Student: The target is a YlxR domain-containing protein from Microbacterium, with this sequence: MNPVRMCVGCRTRAPRSALLRVVAVEANVIPDERATMPGRGAWVHETHECVDAALRRRAFVRALRVSGPLDTQTIEKRLNGYGQKVNGSK

The starting binder is a nanobody: QVQLQESGGGLVQPGGSLRLSCAASGFTFSDYGMSWVRQAPGEGREWVSTISPNGGRKYYADSVEGRFTIARDNVKNTLYLLMDSLKSDDTAVYYCARTYLDDDGDPKEYWGQGTQVTVSS

This is the structural model for those sequences.
Amino acid sequence: MNPVRMCVGCRTRAPRSALLRVVAVEANVIPDERATMPGRGAWVHETHECVDAALRRRAFVRALRVSGPLDTQTIEKRLNGYGQKVNGSK
Amino acid sequence: QVQLQESGGGLVQPGGSLRLSCAASGFTFSDYGMSWVRQAPGEGREWVSTISPNGGRKYYADSVEGRFTIARDNVKNTLYLLMDSLKSDDTAVYYCARTYLDDDGDPKEYWGQGTQVTVSS
């Protein structure tokens, strides 16, 4: 059975293979593509719709159980292709 | 108050079909993704299928993919599960679920009372 997790953006259960895991590292929301980073994670569809909904609802702060604001620039840049394009040597 | 009420279960022979319905009230149905979950006697709950708020994403457990279809009607506030090619292993109580994030950051669900599906010759 494929494990399911809740997308913190659209608040629905989905197979974990359909979701991006994120973790909090020094007040930053860091994508964990291989789901191998230690610590508590949250799950979100890798779409503007779901990431924006999670941001509006402050769902990353709640789901990651952090006490302060989180810097979300890394995941936002990933959605816009900004950071990925820099390292796209194919 | 969030209310979910499942219906449409019954006794069918192997290879048969059923359509389950879930009437939703007490929340803005179109803002939430919805799931079907089932529980066979003496077993834990098994996730079956999920549909996104606007219906654009649908997911199925491997055990039902190709046989079950999830659908929603956001005008009537109703969730559906169309079940074809039913097998004895599909015998279970089927629940409609809406997932939310609780105050501690843990996923939880609102559940209906369930509807019994029995597949038997």
């Amino acid at each position: 059975m494929n494990p399911v997790r809740m997308c913190v953006g659209c608040r629905t259960r989905a197979p974990r293979s359909a979701l991006l895991r994120v973790v909090a590292v020094e007040a930053n929301v860091i994508p964990d593509e291989r789901a191998t980073m230690p610590g508590r994670g949250a799950w979100v569809h890798e779409t503007h719709e779901c990431v924006d909904a999670a941001l509006r609802r402050r769902a990353f702060v709640r789901a990651l159980r952090v006490s302060g604001p989180l810097d979300t620039q890394t995941i936002e840049k990933r959605l816009n292709g900004y950071g990925q394009k820099v390292n796209g040597s194919k | 108050q969030v209310q979910l009420q499942e219906s449409g279960g019954g006794l069918v022979q192997p290879g048969g079909s059923l359509r389950l319905s879930c009437a939703a009230s007490g929340f803005t149905f179109s803002d939430y993704g919805m799931s079907w979950v089932r529980q066979a006697p003496g077993e834990g709950r098994e996730w079956v299928s999920t549909i996104s708020p606007n219906g654009g994403r649908k997911y199925y457990a491997d055990s039902v993919e190709g046989r079950f279809t999830i659908a929603r009607d956001n005008v009537k506030n109703t969730l559906y599960l169309l079940m074809d090619s039913l097998k004895s292993d599909d015998t279970a109580v089927y629940y409609c679920a809406r997932t939310y994030l609780d105050d501690d950051g843990d996923p939880k669900e609102y559940w209906g009372q369930g509807t019994q599906v029995t597949v038997s010759s």

Where do they meet?

Tutor: Every contact and outcome here is inferred from predicted structures, with nothing measured. Numbering is sequential along each chain, with no antibody scheme.

The binder's framework residue W47 and its CDR2 loop cover target V4, C10, T12 to P15, A18 and H45. In CDR3, binder T99, L101 and P107 gather around target M6, while binder D106 and E109 form salt bridges to target arginines. Each mutant is compared with the parent, the best design so far.

Student: Might the T99->N mutant be expected to bind more poorly?

Tutor: No; it should bind better, and it becomes the parent. Threonine rests against target M6 and R13. Asparagine keeps both, reaches target T12 and hydrogen-bonds to the R13 backbone. Its amide probably suits the exposed backbone of this strand. Nearby, binder L101 trades target A59 for V8 and R11, and binder P107 gains target R13, while binder Y32 and P53 lose their packing.

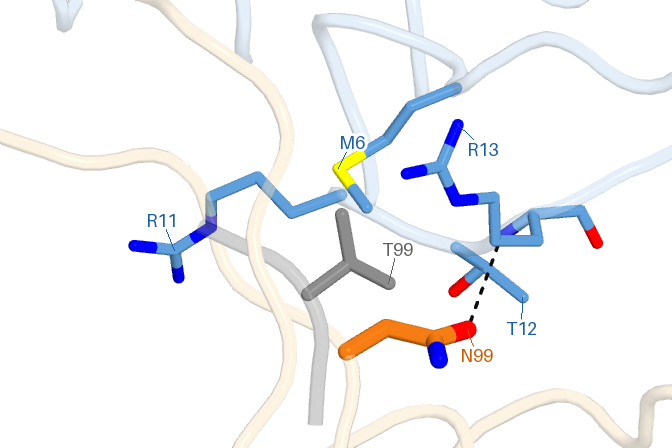
T99->N is shown with the old side chain gray, the new one orange, and target M6, R11, T12 and R13 blue. Only one of the repeated predictions is pictured each time, with dashes for its possible hydrogen bonds; the text counts only contacts that most of the models share.

Student: If I51->L and D104->S were the only differences from the parent, would binding remain the same?

Tutor: No, it is predicted to decrease sharply. In the parent, binder I51 only grazes target T12, and binder D104 grazes target R62 and R65. The mutant cannot be placed reliably. Removing an acid near arginines may hurt, or leucine may disturb CDR2, but the two effects cannot be separated.

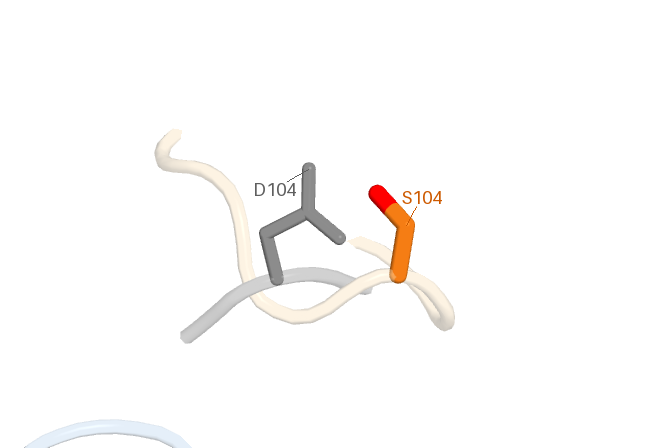
D104->S is overlaid on the parent's pose, with no target residue close enough to draw.

Student: After Y100->F, does the binder attach better?

Tutor: No, it is expected to attach less well. Tyrosine brushes target M6 and R11, whereas phenylalanine brushes only M6. Binder T50 also loses its hydrogen bond to the target R13 backbone, and binder N99 stops packing against target T12. The tyrosine hydroxyl may help position the loop.

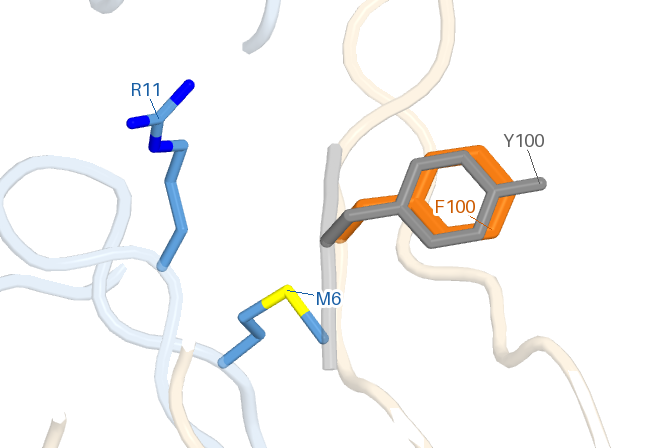
Y100->F is shown beside target M6 and R11.

Student: Should the R57->I mutant bind worse than the parent?

Tutor: Yes, far worse by prediction. The binder's R57, in CDR2, lies against target H45, and with isoleucine no dependable binding arrangement emerges. Arginine's long chain and flat, polar tip may fit a histidine ring in a way that a short, branched hydrocarbon cannot.

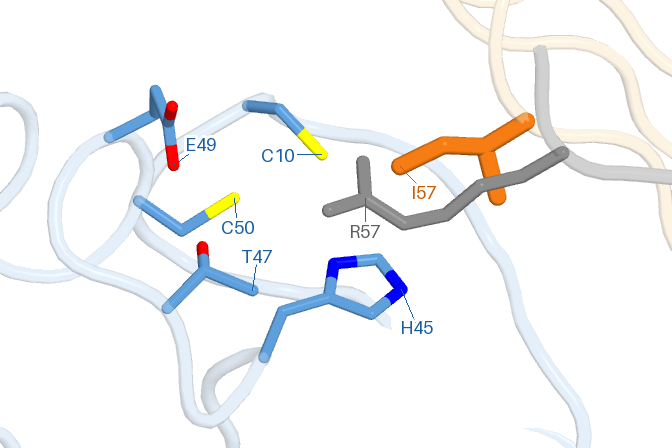
Binder R57->I is shown with target C10, H45, T47, E49 and C50.

Student: Might Y100->R be expected to weaken binding?

Tutor: Yes, much poorer binding is expected. Tyrosine's light contacts with target M6 and R11 give way to an uncertain placement of the whole binder. A positive charge so near target R11 and R13 would plausibly be repelled, and the aromatic ring is gone too.

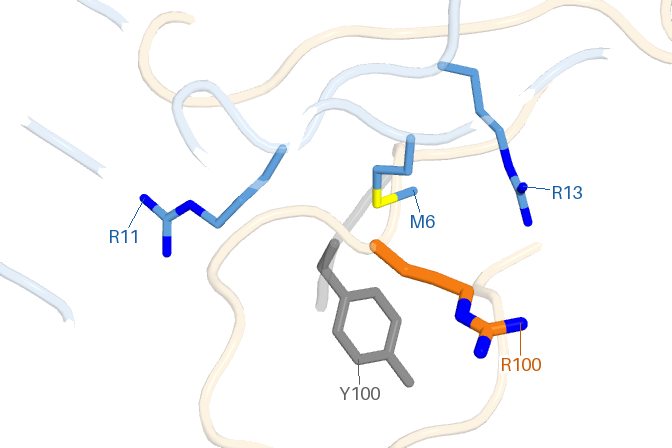
Y100->R is overlaid on the parent's pose beside target M6, R11 and R13.

Student: With S35->E as the only difference, would binding stay the same?

Tutor: No, predicted binding falls steeply. This CDR1 serine scarcely reaches target R13, and glutamate forms a salt bridge with it. However, packing is lost between binder N99 and target T12, and between binder P107 and target R13. The longer side chain may crowd CDR3, costing more than the salt bridge supplies.

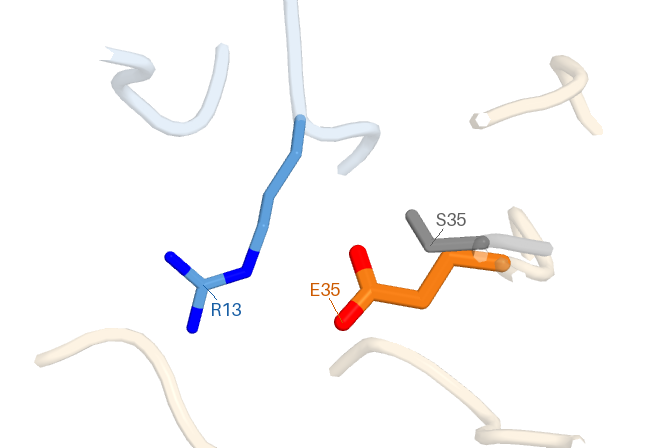
S35->E is shown next to target R13.

Student: Does the binder attach better after G105->K?

Tutor: No, it should attach far less well. This CDR3 glycine skims target R62 and A63, and the lysine mutant has no clear docking position. Lysine brings bulk and positive charge toward an arginine, and it may also disfavor a backbone turn that glycine allows.

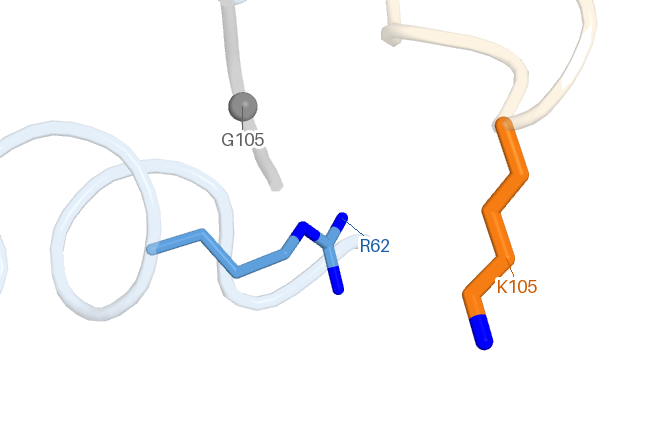
G105->K is overlaid on the parent's pose near target R62.

Student: Should P107->G leave the binder worse than the parent?

Tutor: Yes, much worse in the prediction. Proline sits against target M6 and R13, and with glycine the complex is uncertain. The swap removes both a packing surface and a backbone restraint, so CDR3 may become too loose.

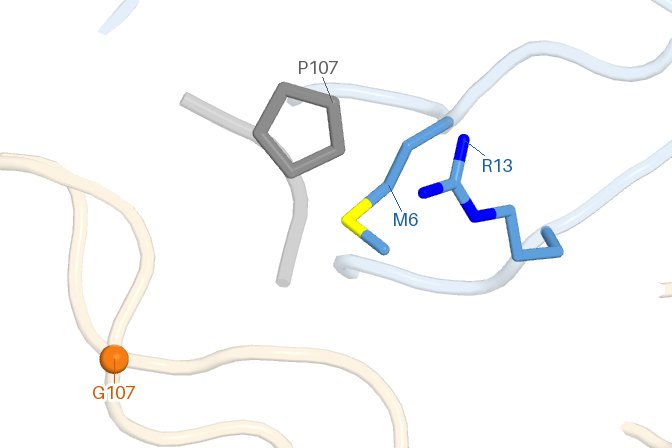
P107->G is overlaid on the parent's pose with target M6 and R13.

Student: Might the S52->E mutant bind more poorly?

Tutor: No; it is predicted to bind better, and E52 joins N99 in the parent. This CDR2 serine lightly touches target T12, while glutamate lightly touches both T12 and H45. An acid may suit this arginine-rich target generally, but no new salt bridge or hydrogen bond appears, so the contacts do not really explain the gain.

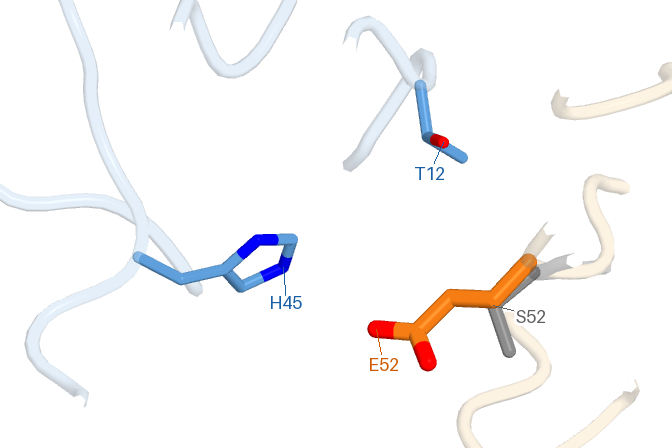
S52->E is shown with target T12 and H45.

Student: If N99->L were the only change, would binding remain the same?

Tutor: No, a large decrease is predicted, with no trustworthy placement. Asparagine contacts target M6, T12 and R13 and hydrogen-bonds to the R13 backbone. Leucine is similar in size but its side chain cannot make that bond, which suggests that filling the space is not enough.

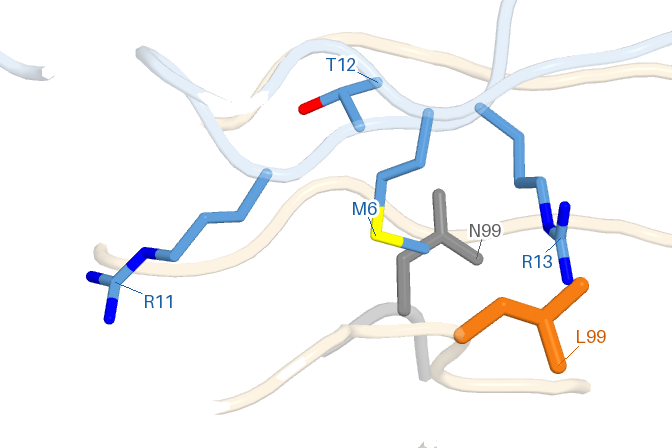
N99->L is overlaid on the parent's pose among target M6, R11, T12 and R13.

Student: And after N99->H, does it attach better?

Tutor: No, it is modelled as attaching far less well. Histidine still lies against target M6, T12 and R13, but the backbone hydrogen bond disappears. Binder L101 loses target R11 and binder P107 loses target R13, although binder P53 regains target C10. A polar group here apparently needs the proper size and geometry too.

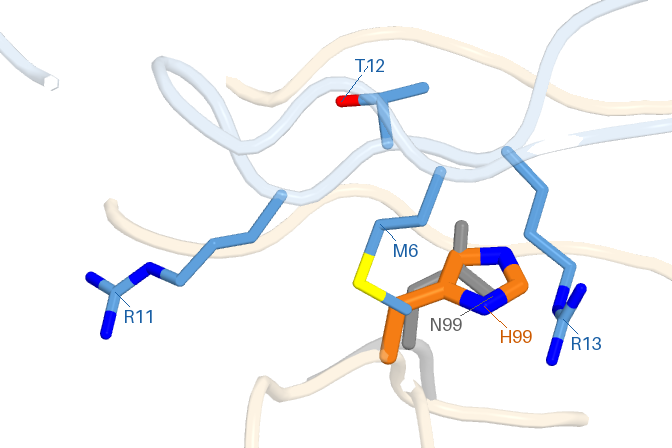
N99->H is shown among target M6, R11, T12 and R13.

Student: Should the E52->P mutant bind worse than the parent?

Tutor: Yes, it is expected to be far worse. Glutamate has only glancing contacts with target T12 and H45, yet proline leaves the binder without a convincing position. Since serine is tolerated here, distortion of the CDR2 backbone seems a likelier cause than the lost charge alone.

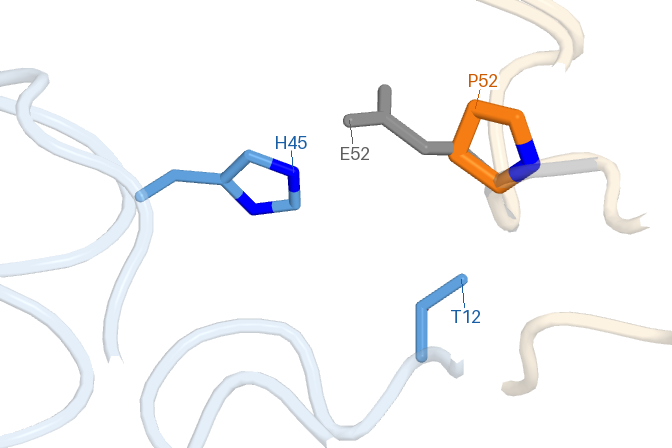
E52->P is overlaid on the parent's pose near target T12 and H45.

Student: Might L101->R be expected to give poorer binding?

Tutor: Yes, far poorer binding is expected. Leucine nestles against target M6, V8 and R11, and the mutant finds no reliable fit. Arginine would put a charge on a largely nonpolar patch, beside a target arginine likely to repel it.

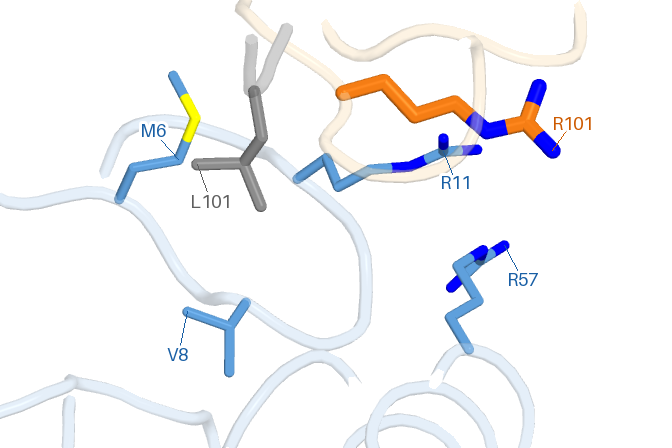
L101->R is overlaid on the parent's pose with target M6, V8, R11 and R57.

Student: Would binding remain the same with only R57->Y in the binder?

Tutor: No, it is computed to drop greatly. The parent's arginine leans on target H45, while the tyrosine mutant's position is unresolved. An aromatic ring might seem a good partner for histidine, but both tyrosine and isoleucine fare badly, pointing to arginine's particular reach or hydrogen-bonding ability.

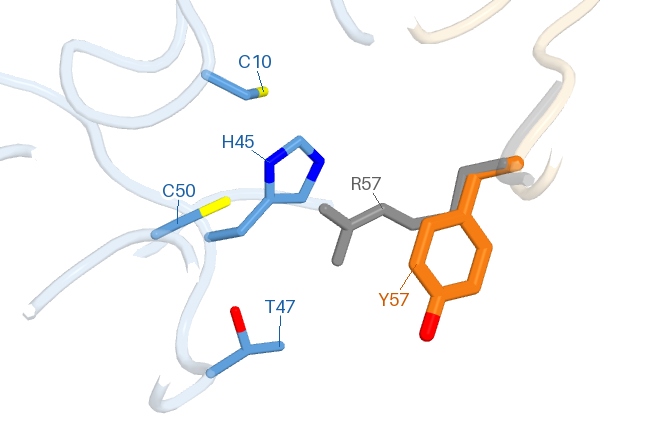
Binder R57->Y is overlaid on the parent's pose with target C10, H45, T47 and C50.

Student: After Y100->V and D104->Q together, does the binder attach better?

Tutor: No, predicted attachment is much weaker, with no well-defined complex. In the parent, binder Y100 brushes target M6 and R11, and the backbone of binder D104 hydrogen-bonds to target R65. Glutamine could in principle keep that bond, but it lacks the charge, and valine lacks the ring and hydroxyl. Either swap, or both, could be responsible.

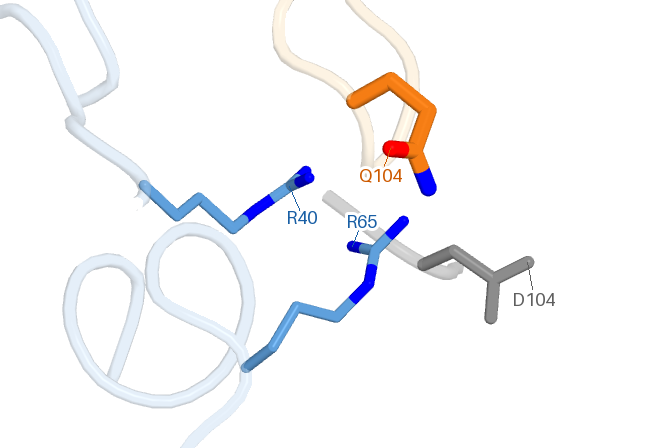
D104->Q is overlaid on the parent's pose near target R40 and R65.

Student: Should a mutant with M34->H and N99->D bind worse than the parent?

Tutor: No, it is predicted to bind better, and both swaps are kept. Aspartate no longer packs against target T12, but it retains M6, R13 and the backbone hydrogen bond, and adds a salt bridge to R13. Binder S35 now hydrogen-bonds to that arginine too, and binder Y100 packs against and hydrogen-bonds to target R11. In exchange, binder T50 loses its bond to the target R13 backbone, binder D106 its bridge to target R40, and binder P107 its packing against target M6.

The new charge pair is a tempting explanation, since binder position 34, in CDR1, makes no consistent target contact with either side chain. Still, histidine could reshape the loops from within, so neither swap gets sole credit.

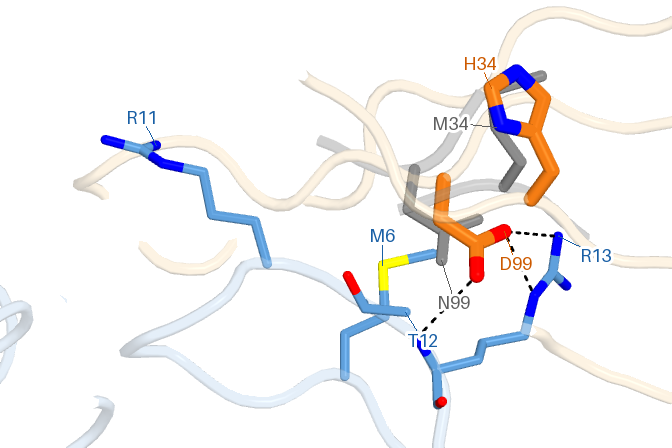
N99->D and M34->H are shown with target M6, R11, T12 and R13.

Student: Might the L101->D mutant be expected to bind more poorly?

Tutor: Yes, much poorer binding is expected, and its placement is uncertain. Leucine fits against target M6, V8 and R11, and its backbone hydrogen-bonds to R11. Aspartate might seem to complement that arginine, but both charges fare badly here, suggesting that nonpolar packing matters more.

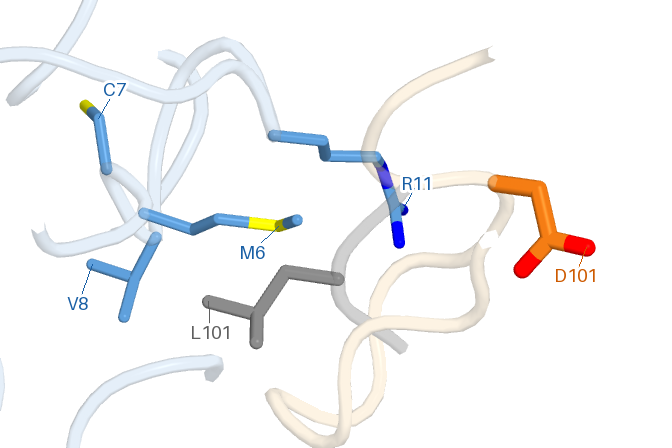
L101->D is overlaid on the parent's pose with target M6, C7, V8 and R11.

Student: Which design comes out best overall?

Tutor: The one carrying M34->H, S52->E and T99->D, the last by way of asparagine. It is predicted to bind far better than the start, with a confidently modelled interface. Its sequence is: QVQLQESGGGLVQPGGSLRLSCAASGFTFSDYGHSWVRQAPGEGREWVSTIEPNGGRKYYADSVEGRFTIARDNVKNTLYLLMDSLKSDDTAVYYCARDYLDDDGDPKEYWGQGTQVTVSS

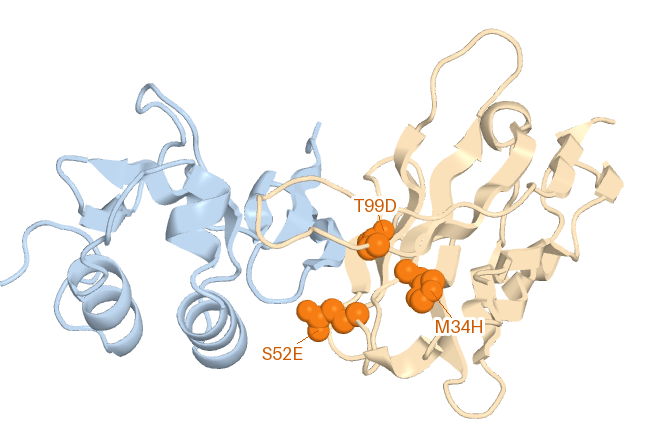
The whole final complex shows the target pale blue, the binder pale orange, and side chains that differ from the start as orange spheres.

Student: So what does this target want from a binder?

Tutor: The predictions favor well-placed acids around a nonpolar contact. At binder position 99, they favor a compact polar side chain that hydrogen-bonds to the target R13 backbone. Binder D99 also pairs with that arginine's charge, alongside binder E109 and a hydrogen bond from binder S35. Binder L101 covers target M6 and V8, and binder Y100 engages target R11. Further along CDR3, D103 pairs with target R11 and R57, binder D104 with target R62, and binder D106 with target R65.

Outside that loop, the binder's aromatic W47 and Y59 cover the area around target P15, though no swap tests them. The binder's R57 holds target H45, and glutamate is preferred at binder position 52.

In the binder, the predictions disfavor added positive charge at 100 or 105, either charge at 101, leucine or histidine at 99, and losing the hydroxyl at 100 or the arginine at 57. They also disfavor proline at 52 and glycine at 107. Even an acid has to fit: glutamate at 35 makes its salt bridge and is still predicted to bind far worse.